The target is a nuclear transport factor 2 family protein from Streptomyces, and the sequence used here may be a single domain of it. The binding site spans a helical stretch, several strands and the neighbouring loops, and it includes the end of the chain. The binder is a nanobody (VHH).

Target sequence: MSHDYQAIVEKFIDVANEADDTRRRALIDALFTEDAEYCDPDAQLVGRDAIDAYLGRLSKNFPPGLSFGLTAKVNGHHDQARFSWQFGRPGAAVAGGTDVIIIEGQRVKRLHAFFN

Starting nanobody: QLQLVETGGGLVKPGGSLRLSCVVSGFTIRNYIMAWVRQAPGKELEWVSSIRPITGVKYYEDSVKGRFTISTDNAKNTLYLQMSSLKPEDTAVYYCARFSLDIYEENLFHWGQGTQVTVSS

Co-folded model of the target and the binder:
């Protein structure tokens, strides 16, 4: 009926923070549908290849010690969830946002990100 | 070319105030996340505060909350940091920085040359 929304979103945070190409691709293959859509203010992407390339470029260029983290428990129902995140260090966020995911077959089908 | 020029640093006694300015050319600050970052002697870079001018959303590192205020004047393409209740621990070189997650940018961060703030008796 419902999904483990917290676990799905935590896996996405792991993907976003993973700079190693091999580990990140494996996480993406497990987390996203083959035709997943990813949209934030700066990118509109389709498919695992595009998502992997985009998130890999970001994570490889993070300043030392900065990463994405959840700021609250994930709120989900049916086949969707909303979560809020920060980018930075604990106690020293640089940016934040709220994302919505659409879930299909225990995988992320769509992700829509809004920066604060 | 991109330039971020910080001014307003100086020597101030504990409890005092300073206002830092960062005049930007080569891009429009409204379109980016702008930040103040500092580095004390022998220490790593520390993010102090950031602002996203489009939304007006601001972030502060815990140790400066309630004492520092970040702001922009978009018409002047200028970033500010109002610092009050200054402590010796605030002594550092303060850098103005632009942060972007834009897929088309070569670098996520661009910074200026910094302005020295010294808080001492």

On the target, the helical side of the site presents Y54, R57, L58 and N61, followed by a loop carrying P63. The strands contribute F68, W85, F87, A93 to G96, and F115. The acidic D42 lies in another loop, and N116 is the last residue.

Numbering runs sequentially along each chain and follows no antibody scheme. All structures and outcomes here come from computation, and none is a measurement. Each design makes one substitution in the working design, meaning the best variant up to that point, and is compared with it.

## Design 1: T55H

T55H, in CDR2, versus the starting nanobody: a large predicted advantage to the start. The binder's T55 rests against the target's N116, whereas histidine finds no stable contact. The binder's nearby R52 also loses its hydrogen bond to the backbone of target F115. The bulkier ring seems to fit poorly beside the end of the target chain and to unsettle its neighbour, so T55 stays.

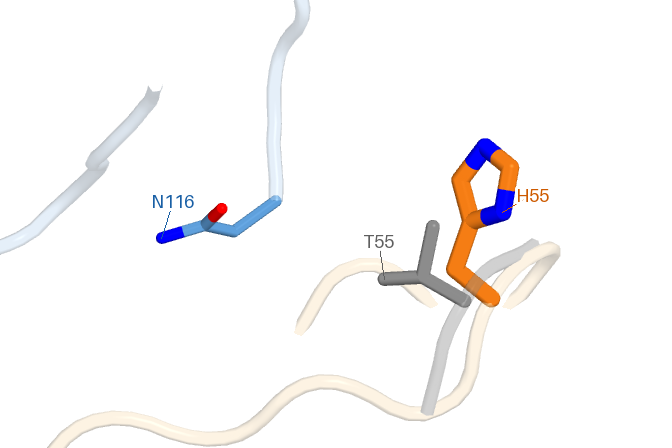
T55H beside target N116, with the old side chain in gray, the new one in orange and the target in blue. The close-ups each come from a single predicted structure, whose polar contacts are dashed; only those that persist from model to model count as bonds in the text.

## Design 2: L101Y

With L101Y in place in CDR3, predicted binding is weaker than for the working design. Leucine touches the target's hydrophobic L58 and F115. Tyrosine keeps F115 but exchanges L58 for the target's D42, and the hydrogen bond from binder R52 to the target F115 backbone disappears. A longer side chain with a polar tip probably suits this nonpolar spot less well. L101 is retained.

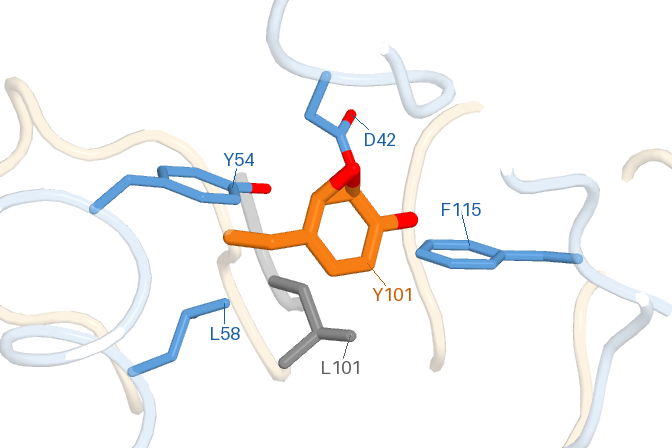
L101Y with target D42, Y54, L58 and F115.

## Design 3: D102N

D102N, in CDR3, is predicted to favor complex formation. The binder's aspartate sits close to the target's D42, putting like charges together. Asparagine has nearly the same shape without the charge and lies against D42, so relief of repulsion is the likely reason for the gain.

The rest of the loop adjusts as well. Binder F99 reaches target P63 and binder Y104 reaches target Y54, while binder L108 and F109 lose touch with target F62 and P63, respectively. D102N enters the working design.

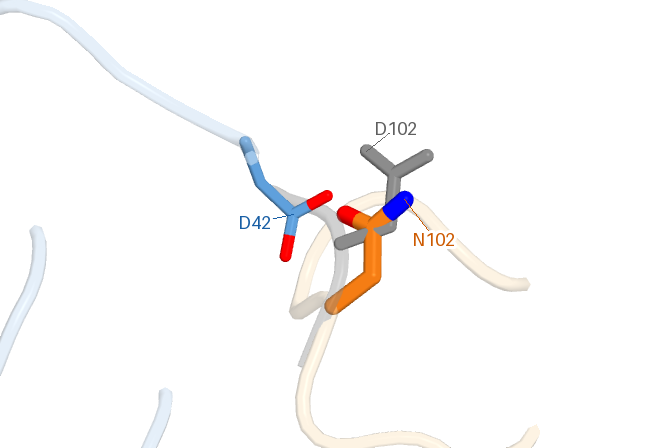
D102N next to target D42.

## Design 4: F109L

Carrying F109L in CDR3, the binder is expected to attach more firmly. In the working design, F109 has no lasting contact with the target. Leucine settles against the target's P63, and the backbone of binder I103 gains a hydrogen bond with target R57. The smaller, more flexible side chain may meet the proline ring more easily in this arrangement of the loop. The working design becomes D102N+F109L.

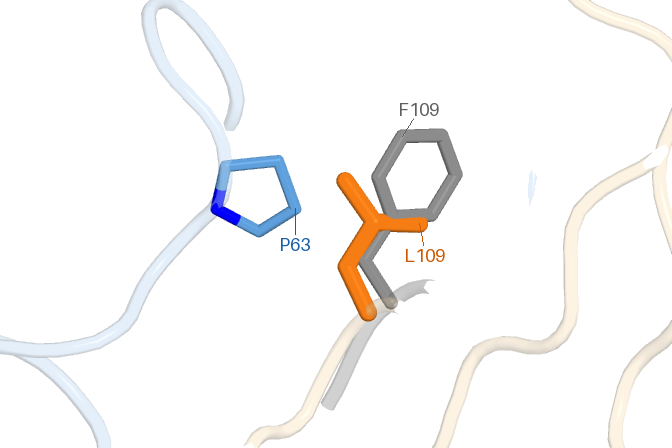
F109L next to target P63.

## Design 5: N102M

Introduced into this binder's CDR3, N102M is a predicted setback for binding. Methionine contacts the target's D42 just as asparagine does. Elsewhere, binder Y104 comes away from target A43 and Y54, although binder L108 picks up target L58. Since both side chains are neutral, lack of charge is apparently only part of what this position needs. A compact polar group may be a better neighbour for the target's carboxylate, and N102 stays.

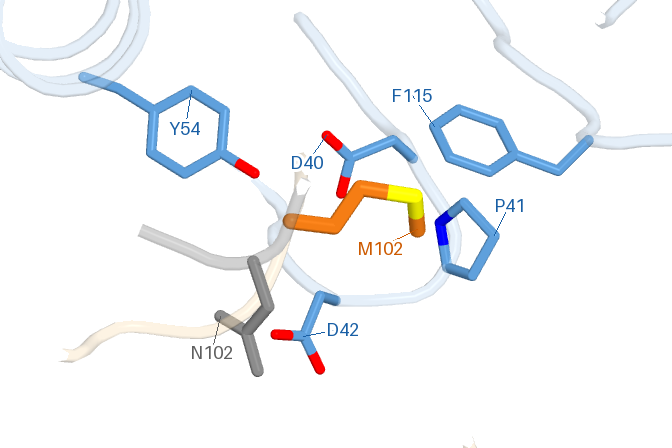
N102M among target D40, P41, D42, Y54 and F115.

## Design 6: I33M

For I33M, in CDR1, the computed call is far worse. Isoleucine only grazes the target's V94 and A95. Methionine engages target A95 and F115, and the whole binder shifts its pose.

In the new pose, binder F99 gains target A95 and F115, and binder Y104 gains target P63. The framework, however, loses the salt bridge from E44 to target R89 and the contacts of W47 with target P63 and L66. The longer side chain plausibly pushes the binder out of a better seating, which the added local contacts do not repay. I33 is kept.

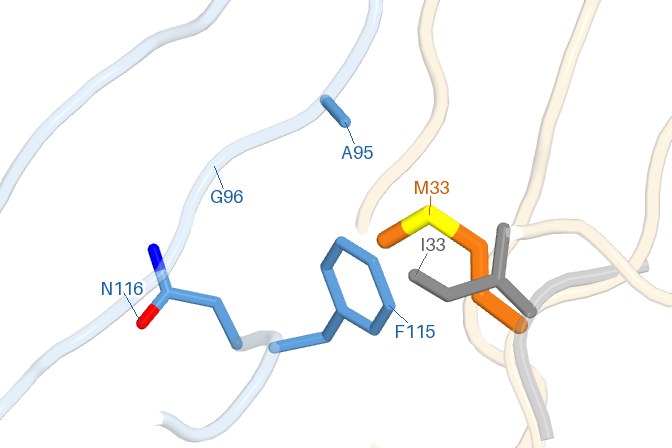
I33M with target A95, G96, F115 and N116, the old binder being laid onto the new pose.

## Design 7: F99I

F99I, in CDR3, versus the working design: the predicted advantage goes to the working design. The phenyl ring spans the target's P63, F87 and V94, while isoleucine reaches only V94. Binder L101 also loses target F68. New contacts of binder R52 with target F115 and binder L108 with target L58 do not make up the difference. The position appears to need the ring's reach as well as its hydrophobicity, so F99 remains.

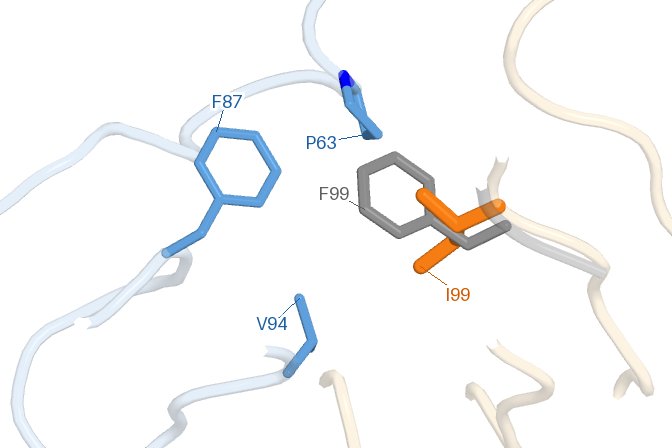
F99I with target P63, F87 and V94.

## Design 8: Y59F

With Y59F in CDR2, modelled binding is weaker than for the working design. Either ring lies along the target's A93, V94 and A95, but only tyrosine can hydrogen bond to the target's G96 backbone and to N116. Binder Y104 also loses target A43. Because the substitution removes just the hydroxyl, the missing hydrogen bonds are the most direct explanation. Y59 stays.

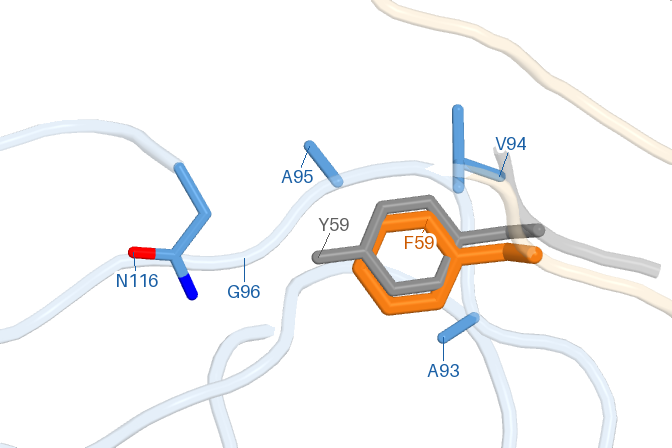
Y59F alongside target A93, V94, A95, G96 and N116.

## Design 9: R52L

R52L, in CDR2, is predicted to disfavor complex formation strongly. In the working design, arginine hydrogen bonds to the backbone of target F115 and N116 and leans on N116. Leucine is shorter, has no side-chain donor, and only brushes those residues. Binder Y104 loses target A43 and Y54 too. The end of the target chain seems to call for a long hydrogen bond donor, and R52 is retained.

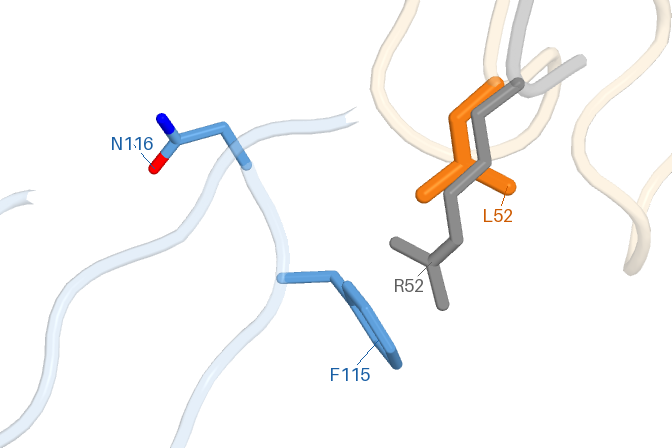
R52L with target F115 and N116.

## Design 10: L109R

Carrying L109R in CDR3, the binder is expected to attach much less firmly. Leucine's contact with target P63 is gone, and arginine finds no consistent partner in its place. Also lost are the hydrogen bond between the binder's I103 backbone and target R57, and the contact of binder Y104 with target A43. Taken with the phenylalanine result, this suggests that the proline is best met by a nonpolar side chain of moderate size. L109 stays.

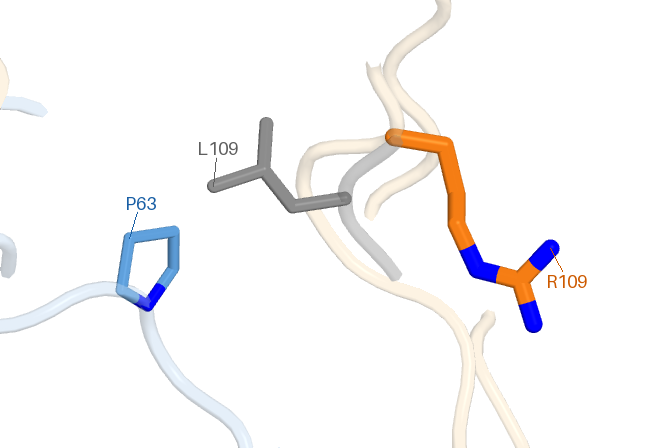
L109R next to target P63.

## Design 11: L101I

Introduced into CDR3, L101I is a large predicted setback for binding. In the current working design, leucine nestles among the target's L58, F68, W85, F87 and F115, of which isoleucine keeps only F115. The losses extend to the salt bridge from binder E44 to target R89, the contact of binder W47 with target P63, and the hydrogen bond from binder R52 to the target F115 backbone.

The two side chains are isomers, so shape is the likely cause. Isoleucine branches next to the backbone and may be unable to enter the cluster as leucine does. Tyrosine's earlier result also points to a close fit, and L101 is kept.

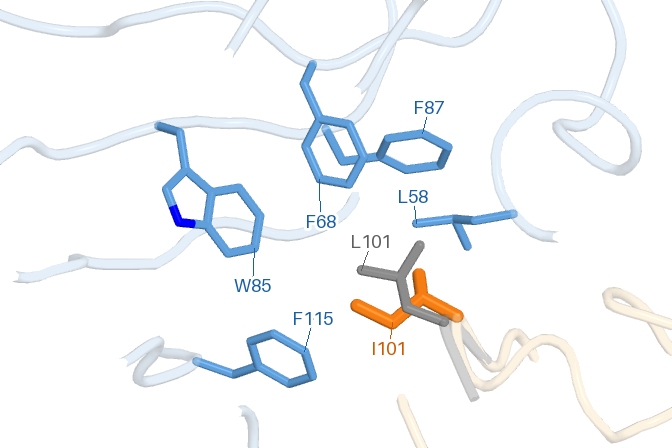
L101I among target L58, F68, W85, F87 and F115.

## Design 12: F99V

For F99V, in CDR3, the computed call is worse. Valine gives up the target's P63 and F87 and makes only glancing contact with its V94. Binder L101 again loses target F68, and binder Y104 loses target Y54. This agrees with F99I: smaller branched side chains seem unable to bridge the patch, and the ring may also help to position binder L101. F99 remains.

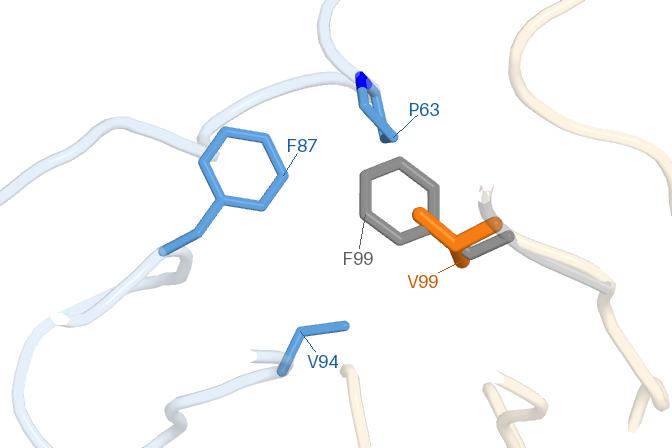
F99V with target P63, F87 and V94.

## Design 13: V57D

V57D, in CDR2, versus the working design: a large predicted advantage to the working design. Valine sits against the target's N116. With aspartate, the binder cannot be placed reliably on the target, so there are no new contacts to explain the result. One possibility is that a negative charge is poorly tolerated near the target's C-terminus. V57 is retained.

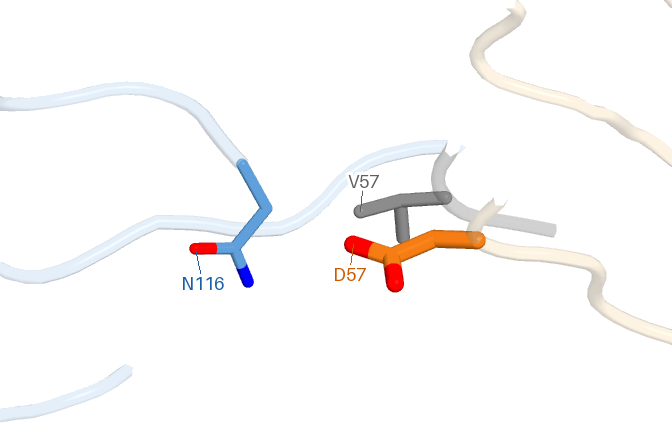
V57D near target N116.

## Design 14: Y104D

With Y104D in CDR3, predicted binding is weaker than for the working design. Tyrosine covers the target's A43 and Y54, whereas aspartate holds no persistent contact. The loss of the broad aromatic surface probably accounts for the result, and an acid in the neighbourhood of target D42 may add to it. Y104 stays.

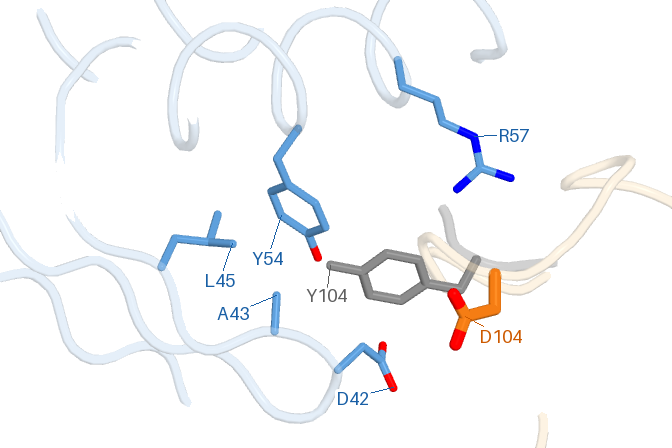
Y104D with target D42, A43, L45, Y54 and R57.

## Design 15: Y59N

Y59N, in CDR2, is expected to disfavor complex formation by a wide margin. Asparagine touches only the target's A93, giving up V94 and A95 along with the hydrogen bonds to target G96 and N116. Binder I33 gains a contact with target A95, to little apparent benefit. Phenylalanine keeps the ring and costs less, which suggests that both the ring and the hydroxyl of tyrosine contribute. Y59 is kept.

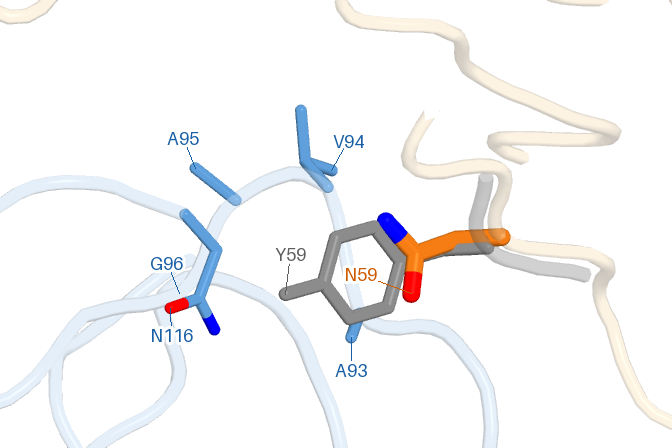
Y59N alongside target A93, V94, A95, G96 and N116.

## Design 16: I103P

Carrying I103P in CDR3, the binder is predicted to attach more firmly. Proline touches the same target residues as isoleucine, namely Y54, R57 and L58, and the backbone hydrogen bond with R57 is lost. The contacts therefore do not explain the gain. Proline restricts the backbone and may hold the loop in a shape that suits the target's helix. I103P joins the working design.

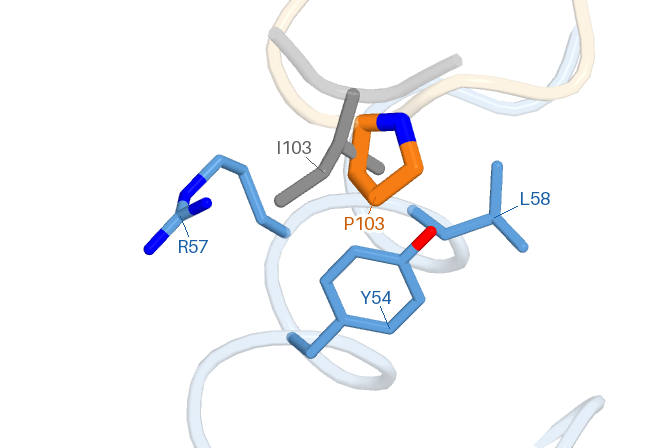
I103P with target Y54, R57 and L58.

## The resulting nanobody

The best design of the series is D102N+I103P+F109L, with all its substitutions in CDR3. Its predicted binding ranks far above that of the start, and its interface is modelled with confidence.

Final sequence: QLQLVETGGGLVKPGGSLRLSCVVSGFTIRNYIMAWVRQAPGKELEWVSSIRPITGVKYYEDSVKGRFTISTDNAKNTLYLQMSSLKPEDTAVYYCARFSLNPYEENLLHWGQGTQVTVSS

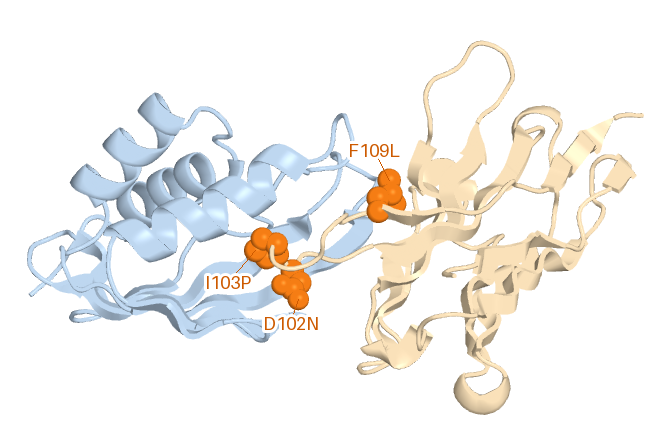
The whole final complex, with the target in pale blue, the binder in pale orange and the side chains from D102N+I103P+F109L as orange spheres.

## What this target wants from a binder

In CDR3, the predictions favor hydrophobic side chains of particular shapes. Leucine at 101 fits the target's aromatic cluster of F68, W85, F87 and F115, phenylalanine at 99 spans target P63, F87 and V94, and leucine at 109 meets target P63. Proline at 103 and tyrosine at 104 suit the helical side around target Y54, and a small, neutral, polar residue at 102 suits target D42.

In CDR2, they favor hydrogen bonds to the target's backbone. Binder R52 supplies these at target F115 and N116, and binder Y59 does so at target G96 while its ring lies along the strand. The binder's compact T55 and V57 sit against target N116. Binder W47 and S50 also contact target V94, though no substitution tests their importance.

The predictions argue against acids at binder positions 57, 102 and 104, arginine at 109, smaller side chains at 59 and 99, and removing the donors at 52 and 59. They also disfavor a bulkier residue at 55 and a longer one at 33. Conservative substitutions deserve as much caution as drastic ones, since L101I and I33M each carry a large predicted cost.